Notebook: substitutions in a minibinder against an OsmC family protein

The target is an OsmC family protein from Liquorilactobacillus.

Target sequence: MAYEVRSILKQVGYQVRSQTGEYTVLADEPVRAGGTAAAPNPVQYLLVALNSCLAITAESIAKNHPEIKLEKFEIVTTGKVKRFADKTSKIAAINVHFNLHTVLAPKEVKTFINSVIKYCTIHSSLDPDIQFNFEIEYL

Starting binder, the first template: GEEDEEFAEDIPEVYDLFEDGEPTDETYEKFAKTKAFKLVIRRLMKILGGYDEEKFEKYYEKNKKNPVAFFKELEKKVKKVGEEYKEQ

Modelled complex:
């Protein structure tokens, strides 16, 4: 099954309305960039997609492993954009901080998080040249 | 007036200036000195409606003397328009 997203550039700022399945989302840019600040920008949405995939993957794994007892699971992610002389740009680095509470020992938590990263479709789909840094904190 | 408006008329330097932390008055003063500042103000005036290039040039020249207040005033108005338009 292929995913489909239809996006329409609106006539104010950089507002873009997108439809995917029964869901509608808005994107924009900050006012300092000529937008209206009415919604997240595309870079923020990429980080949302990454965090969402990591969190859903963690839940999927935990459902089949009752010993994990994942009680709290929070992900804080930052991304840095690198800009080049030809005026192109890309995300060059992404820092991902997992904050979780579980009965697992630290070594077992690291194994669990490595599995989450391994099976995250979005992470696996991103440019391998992006510098990823993963950190784990216990809540 | 800036006359360059080719297909690469993105304003990437704005993102770099505002990349870290909460912006300060110094951040906005640096923004006001960039080539992008006038381009952004023009885009904001178009969002607010009733745009006319000659009126814009006069308005910009008058208000650029106090660029931080100028931008912050427009920002408030643009956010209001964006919020109202969000539902459309």
């Amino acid at each position: 099954m292929a995913y489909e997203v239809r996006s329409i550039l609106k006539q104010v700022g950089y507002q873009v309305r997108s439809q995917t399945g029964e869901y509608t989302v808005l994107a924009d840019e900050p006012v300092r960039a000529g937008g209206t600040a009415a919604a997240p920008n595309p870079v923020q949405y990429l980080l949302v997609a990454l965090n969402s995939c990591l969190a859903i993957t963690a839940e999927s794994i935990a459902k089949n492993h009752p010993e994990i007892k994942l009680e709290k699971f929070e992900i804080v992610t930052t991304g840095k954009v690198k800009r080049f002389a030809d005026k192109t740009s890309k995300i060059a680095a992404i820092n991902v901080h997992f904050n979780l509470h579980t009965v697992l020992a630290p070594k077992e938590v690291k194994t669990f998080i490595n599995s989450v990263i391994k099976y995250c479709t979005i992470h696996s789909s991103l440019d391998p040249d992006i510098q990823f840094n993963f950190e784990i904190e216990y809540l | 007036g800036e006359e360059d408006e080719e297909f690469a008329e993105d304003i990437p330097e704005v993102y770099d200036l505002f990349e870290d932390g909460e912006p300060t008055d110094e951040t906005y003063e640096k923004f006001a000195k960039t080539k992008a500042f006038k381009l952004v103000i023009r885009r904001l005036m178009k969002i607010l409606g009733g745009y006319d290039e000659e009126k814009f040039e006069k308005y910009y020249e008058k208000n650029k003397k106090n660029p931080v207040a100028f931008f912050k005033e427009l920002e408030k108005k643009v956010k209001k328009v964006g919020e109202e338009y969000k539902e459309q």

The structures and the binding outcomes below all come from computation by a structure prediction model; no assay has measured any of them.

The first candidate carries E19D and L44Q. Our model estimates that E19D with L44Q diminishes binding, and by a wide margin, so the starting design stays the template. In the template, E19 sits in a loop and lightly touches the target's K80 and V81, while L44, on helix 3, rests against the target's V31. The model settles on no reliable placement for the pair, so the new contacts can't be read. One plausible factor is that L44Q puts a polar side chain where a greasy one met a valine, but E19D changes too and the two effects can't be separated.

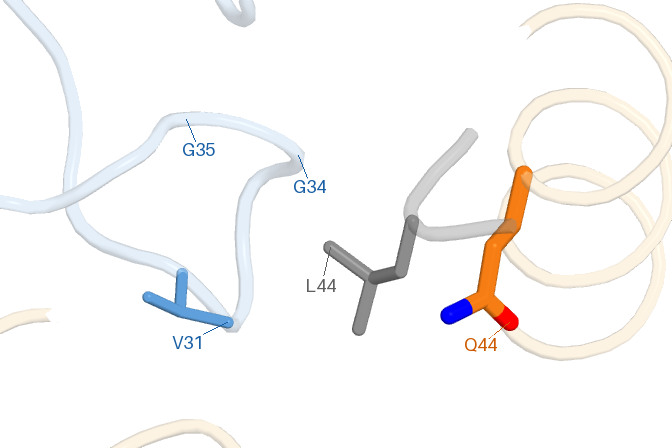
L44Q laid onto the earlier design's pose, with the old side chain in gray, the new one in orange and the target's V31, G34 and G35 in blue. These views use one predicted model apiece and draw its polar contacts as dashes; only those that persist from model to model count as bonds in the text.

What is modeled next is K79R, a single substitution on helix 5, and it appears to enhance binding to the target. The design with R79 becomes the template. K79 lies against the target's V31 and A37; R79 touches V31, T36 and A37, each only lightly. Both side chains are long and positively charged, so the character of the position is kept. The listed contacts don't explain the predicted gain, since they become lighter rather than closer.

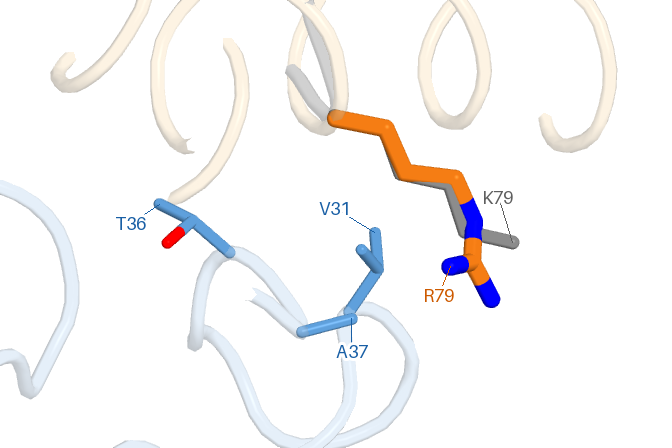
K79R, with the target's V31, T36 and A37.

Predicted affinity class for F71I: compromised, and severely. The template is unchanged. F71, on helix 5, lies over the target's V31 and R32, and I71 keeps no steady contact with either. The damage spreads to residues that weren't substituted: I11 loses the target's A33, and F31 and V40 both lose R32. Isoleucine is also hydrophobic, so greasiness alone doesn't seem to be enough here; the likely shortfall is the size and flat aromatic face of phenylalanine.

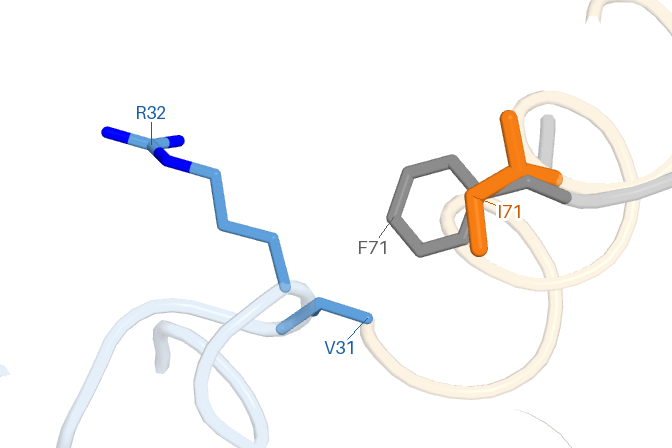
F71I, with the target's V31 and R32.

With L44T applied, binding to the target is presumably much reduced, and the template keeps L44. This substitution stands alone, so the predicted loss belongs to it. The leucine on helix 3 sits firmly against the target's V31, whereas T44 only grazes it. Threonine is smaller and partly polar, which probably leaves the valine poorly covered.

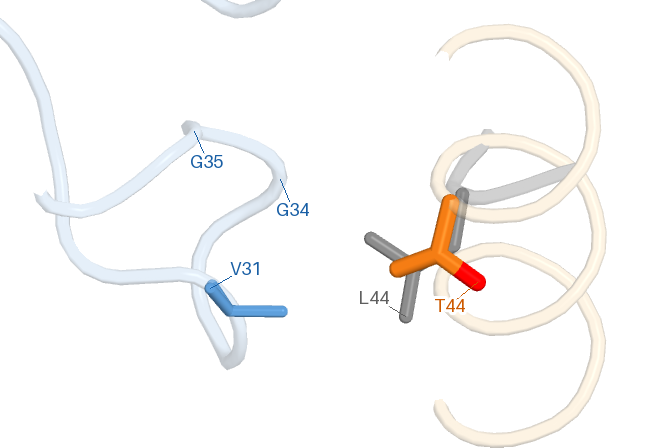
L44T, with the target's V31, G34 and G35.

It is the F18W plus R79K variant whose binding to the target is assessed here, and that binding is predicted to be weaker than that of the template, which is retained. On helix 1, W18 still lies against the target's R32, just as F18 does. On helix 5, K79 goes back to fuller contact with the target's V31 and A37, and the backbone of P12 gains a hydrogen bond to the target's R83. On paper little is lost, so the contacts don't account for the result. It does agree with the earlier preference for arginine at 79, though F18W may share the blame.

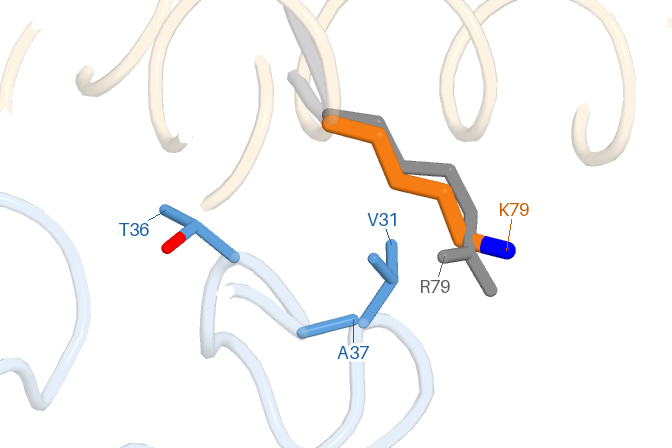
R79K, with the target's V31, T36 and A37.

Our model estimates that E9T with V40T diminishes binding, and neither substitution is carried forward. E9, on helix 1, lies along the target's K87, and T9 has no steady partner. V40, on helix 3, packs against the target's R32; T40 only brushes V31, R32 and G34. Nearby, Y15 picks up contacts with the target's E29 and N41, and I11 trades A33 for Y14, while R43 gives up its hydrogen bond to Y14. A likely contribution is the loss of a negative charge beside a lysine, but V40T weakens its own contact as well, and the pair can't be untangled.

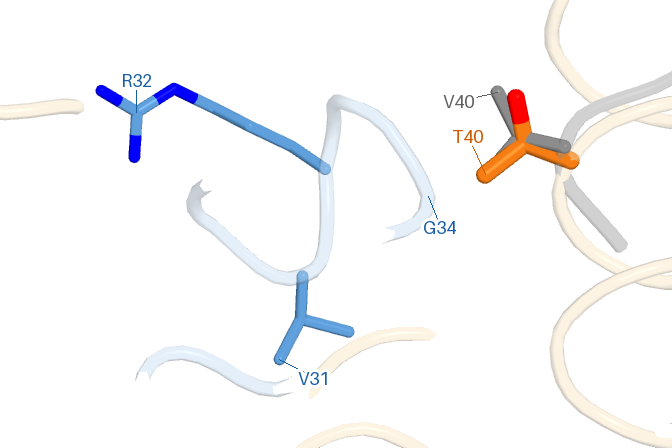
V40T, with the target's V31, R32 and G34.

What is modeled in this candidate is F7M together with F71H, and it appears to impair binding to the target. The template stays as it is. F7, on helix 1, lies against the target's A33, a contact that M7 doesn't hold steadily. On helix 5, H71 keeps the target's R32 but lets go of V31. Histidine is aromatic, yet smaller and more polar than phenylalanine, which may suit a valine less well. F7M could be responsible for part of the predicted loss.

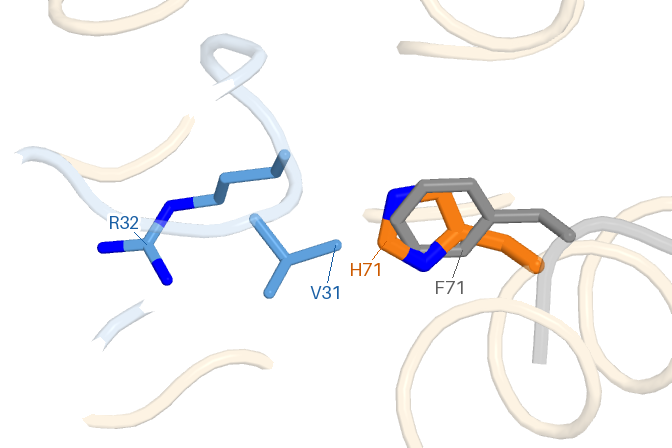
F71H, with the target's V31 and R32.

Predicted affinity class for F7W, E13R and I47V combined: compromised. The template is kept. On helix 1, W7 loses the target's A33, while R13 reaches hydrogen bonds to the backbone of K87 and to S89, both on the target, where E13 has no steady contact. On helix 3, V47 keeps the target's T36 but drops G13. E9 gains a salt bridge with the target's K87, yet I11 and Y15 both lose A33 and V40 loses R32. The new polar contacts at the edge probably don't repay the hydrophobic ones given up, though three substitutions share that result.

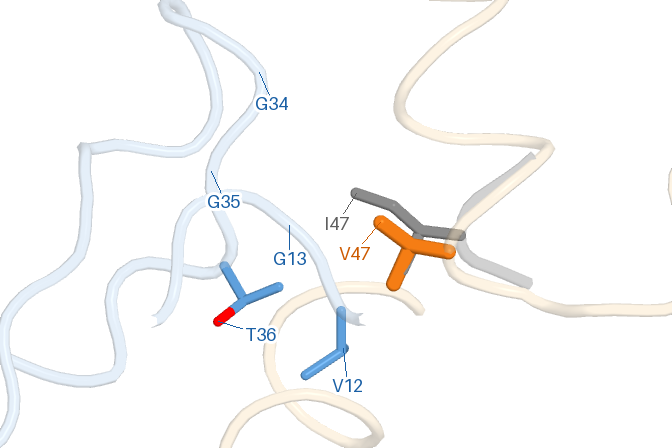
I47V, with the target's V12, G13, G34, G35 and T36.

With E2K and E19Q applied, binding to the target is presumably enhanced, and both enter the template. Residue 2, at the start of helix 1, has no steady target contact before or after. Residue 19 changes visibly: E19 only touches the target's K80 and V81, while Q19 packs against both and its side chain hydrogen-bonds to the backbone of V81. K86 also gains contact with the target's A38. An uncharged amide can pair with backbone groups, which makes E19Q the likelier source of the gain, but a contribution from E2K can't be excluded.

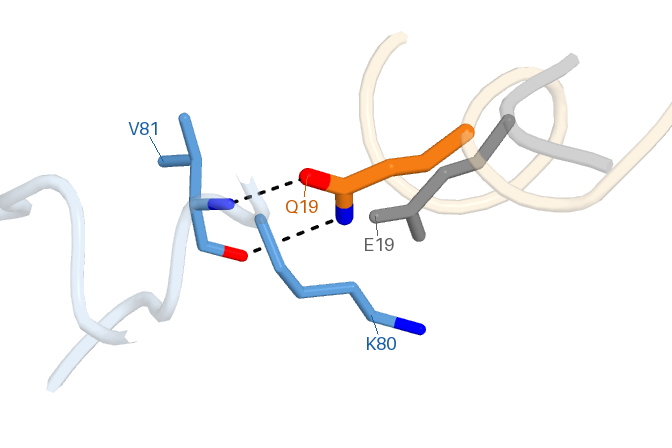
E19Q, with the target's K80 and V81.

It is the D16Q plus R79K variant whose binding to the target is assessed here, and that binding is predicted to be far weaker than that of the template, which remains in place. D16, on helix 1, forms a salt bridge with the target's R83; Q16 has no steady partner. K79 contacts the target's V31 and A37, where R79 has A37 alone. The whole binder shifts in the model, and K86 loses both its backbone hydrogen bond to R17 and its contact with A38. Glutamine has no charge to offer an arginine, a likely part of the problem, although R79K changes alongside it.

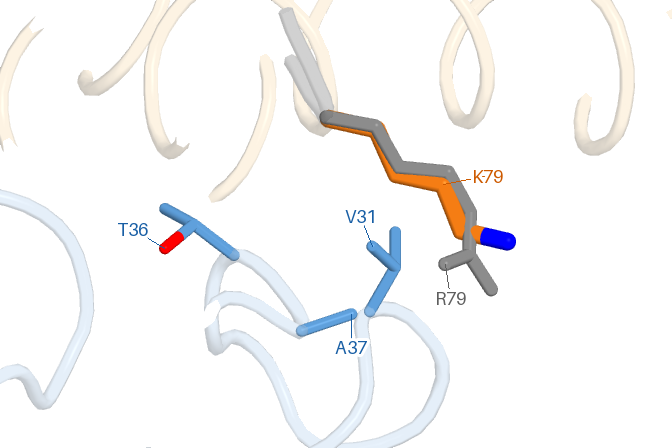
R79K, with the target's V31, T36 and A37.

Our model estimates that D10S, L44N and Y85T together boost binding, and all three join the template. Residue 10, on helix 1, touches nothing on the target either way. On helix 3, L44 gives up its hydrophobic contact with the target's V31, and N44 instead uses its side chain to hydrogen-bond to that residue's backbone. On helix 5, T85 keeps the backbone hydrogen bond to K10 and the contact with V12, drops the packing on K10, and adds a hydrogen bond to Q15. G82 and K86 lose some contacts. The two new hydrogen bonds plausibly help, but no single substitution can be credited.

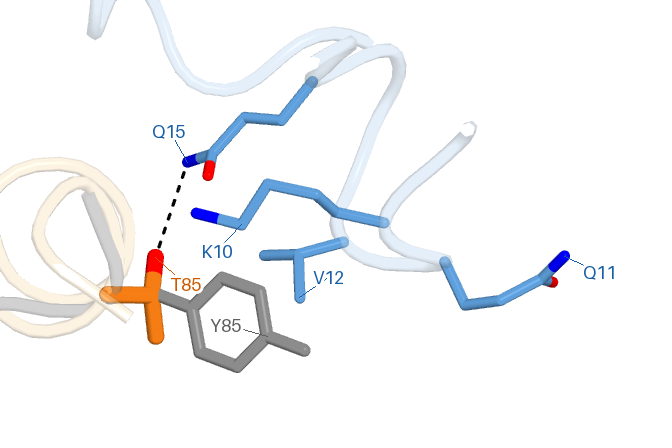
Y85T, with the target's K10, Q11, V12 and Q15.

What is modeled in this case is F18Y, V40E and Q88R, and it appears to impair binding to the target severely. The template holds. F18, on helix 1, and V40, on helix 3, both lie against the target's R32, while Q88, at the end of the chain, makes backbone hydrogen bonds to K10 and R17. The model finds no dependable placement for the variant, so its contacts can't be compared. One possible factor is that R88 brings a positive charge close to the target's K10 and R17, but the three changes can't be told apart.

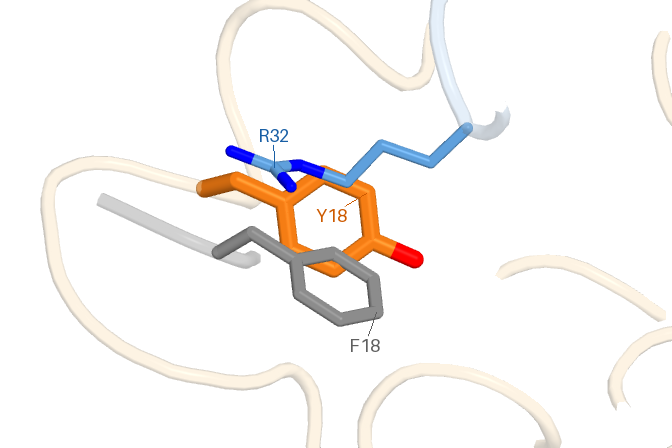
F18Y, with the target's R32.

Predicted affinity class for D16Y with V40N: compromised, by a large margin. The template is unchanged. Y16 loses the salt bridge with the target's R83 and only brushes V81. N40 looks good by itself, with side-chain hydrogen bonds to the backbone of V31 and R32 and continued packing on R32. Meanwhile N44 loses its own hydrogen bond to V31's backbone, and R43 swaps Y14 for the backbone of G13. Losing the negative charge that faces R83 is the likeliest harm, and the new hydrogen bonds at 40 evidently don't offset the total.

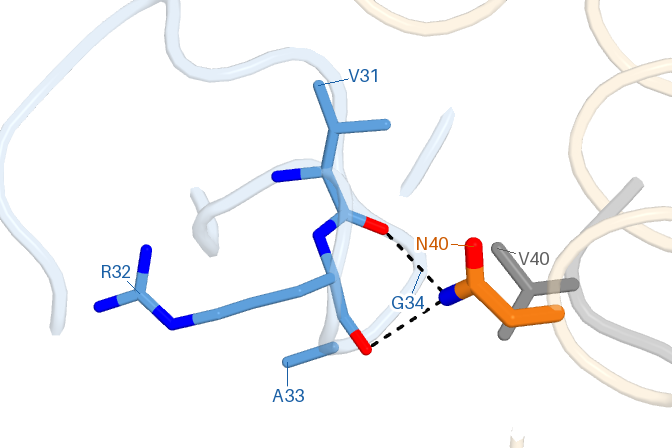
V40N, with the target's V31, R32, A33 and G34.

With Y15F and T85N applied, binding to the target is presumably reduced, and the template stays. On helix 1, F15 keeps the target's A33 but loses the hydrogen bond to E29 and the packing on R83. On helix 5, N85 reproduces every contact listed for T85, and the backbone of G82 gains a hydrogen bond to Q15. Phenylalanine lacks tyrosine's hydroxyl, so the lost hydrogen bond is the more visible cause, though T85N may still matter in a way the contacts don't show.

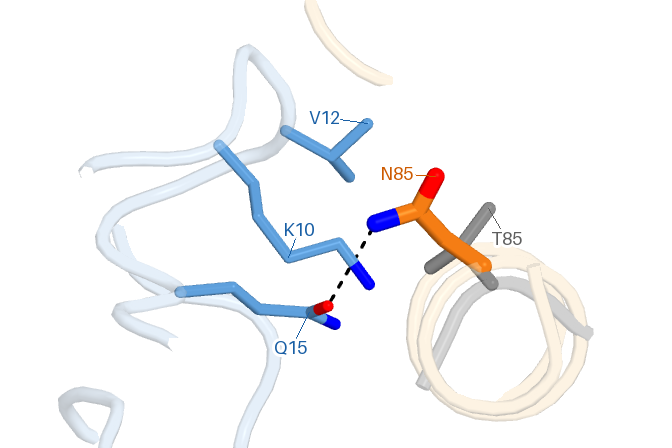
T85N, with the target's K10, V12 and Q15.

It is the P12D, N44D and V78L variant whose binding to the target is assessed here, and that binding is predicted to be far weaker than that of the template, which is kept. On helix 1, D12 stays against the target's R83 and adds a salt bridge to it. On helix 3, D44 loses the hydrogen bond to V31's backbone and only skims V31, G34 and G35. On helix 5, L78 holds V31 but loses T36. Aspartate can't donate a hydrogen bond through its side chain as asparagine can, which may explain the loss at 44, but the three substitutions arrive together.

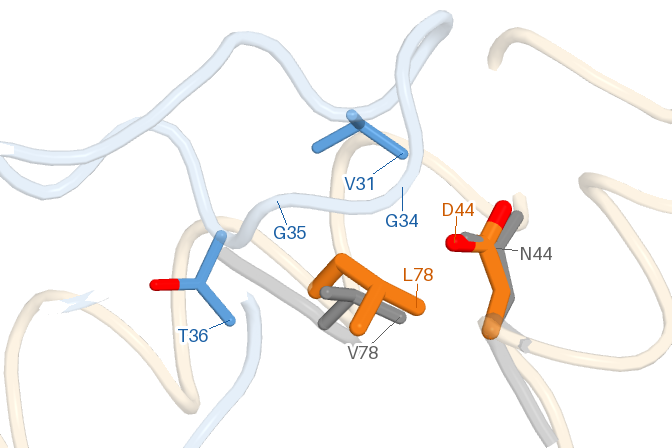
V78L and N44D, with the target's V31, G34, G35 and T36.

Our model estimates that F7Y, Y15D and F31M together diminish binding strongly, and none is carried forward. Y7 barely meets the target's A33, where F7 also touches Y14 and G34. D15 trades the hydrogen bond to E29 and the packing on A33 for a salt bridge with R83, and D16 loses its own salt bridge with that same arginine. On helix 2, M31 only grazes R32. I11 and V14 lose their contacts too. Y15D puts a negative charge where the tyrosine faced the target's E29, a likely penalty, but its share can't be isolated.

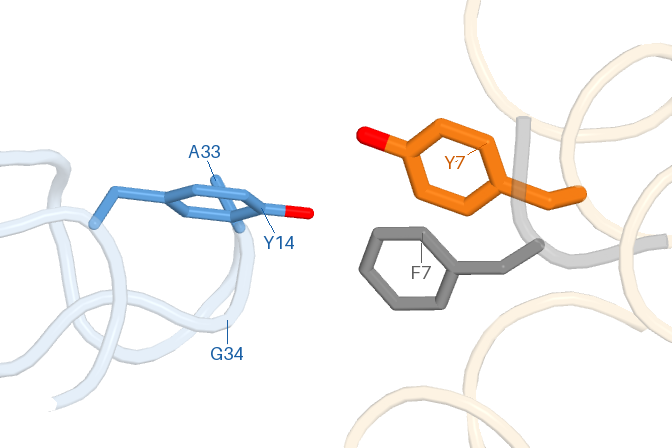
F7Y, with the target's Y14, A33 and G34.

What is modeled here is Q19K, N44V and Q88Y, and it appears to impair binding to the target badly. The template remains. K19 loses both the packing on the target's K80 and the hydrogen bond to V81's backbone, and neighboring D20 loses its salt bridge with K80. V44 gives up the hydrogen bond to V31's backbone and merely touches that residue. Y88 retains only faint contact with K10 and R17. A lysine placed beside the target's K80 probably meets charge repulsion, though the other two positions weaken as well.

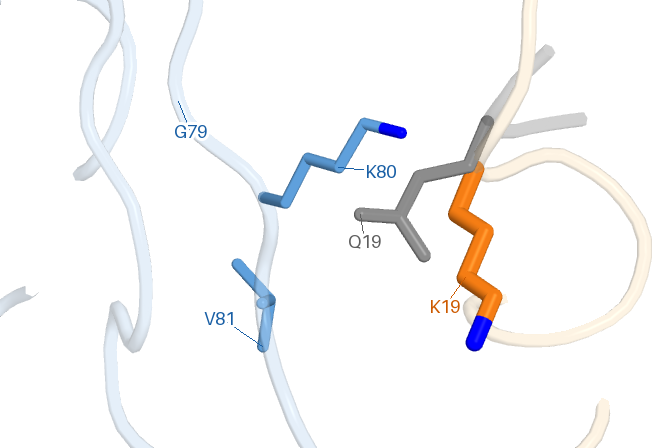
Q19K, with the target's G79, K80 and V81.

Predicted affinity class for Q19Y, F71E and T85Y combined: compromised, again heavily. The template is not replaced. Y19 still packs on the target's K80 and hydrogen-bonds to the backbone of G79 instead of V81, while D20 loses its salt bridge with K80. E71 has no steady contact where F71 covers V31 and R32. Y85 keeps K10 and V12 but loses the side-chain hydrogen bond to Q15. New contacts from Y15, G82 and K86 don't rescue the design. A charged side chain is a poor match for V31, so F71E is a strong suspect, though not an isolated one.

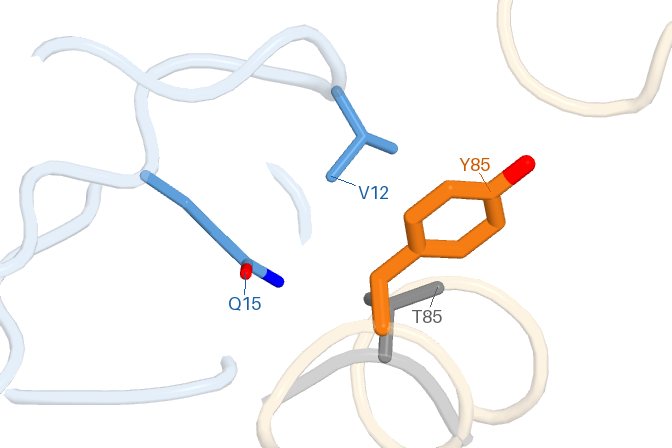
T85Y, with the target's V12 and Q15.

The best design is therefore the template that carries E2K, D10S, E19Q, L44N, K79R and Y85T, and it is predicted to bind far better than the starting design.

Final sequence: GKEDEEFAESIPEVYDLFQDGEPTDETYEKFAKTKAFKLVIRRNMKILGGYDEEKFEKYYEKNKKNPVAFFKELEKKVRKVGEETKEQ

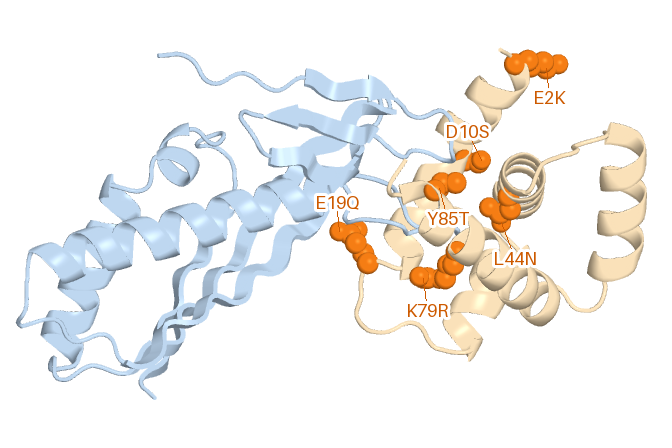
The whole final complex, with the target in pale blue, the binder in pale orange and the side chains that differ from the start as orange spheres.

Taken together, the predictions favor a binder that covers the target's V31 and R32 with hydrophobic side chains. Position 71 is the clearest case: phenylalanine is preferred, isoleucine alone is heavily penalized, and the designs with histidine or glutamate there also fall behind. F18, F31 and V40 all lie against R32, and every candidate that alters one of them is predicted to do worse, though always in company with other changes. F7 follows the same pattern, with methionine, tryptophan and tyrosine each appearing in a weaker design.

Position 44 favors either a leucine that packs on V31 or, in the best design, an asparagine that hydrogen-bonds to its backbone. Threonine fails there by itself, and glutamine, aspartate and valine appear only in much weaker combinations.

Around the target's positive patch, the predictions favor keeping D16 opposite R83 and glutamine at 19 beside K80 and V81. Lysine at 19 is best avoided. Y15 appears most useful with its hydroxyl intact, near E29. Position 85 does well as threonine, and position 79 as arginine, although the contacts don't reveal why arginine surpasses lysine.

The main caution is that a new hydrogen bond or salt bridge is no guarantee of a better prediction. Those gained at positions 12, 13 and 40 all come in designs that lose ground, so an added polar contact is best weighed against the packing and charge pairing it may disturb.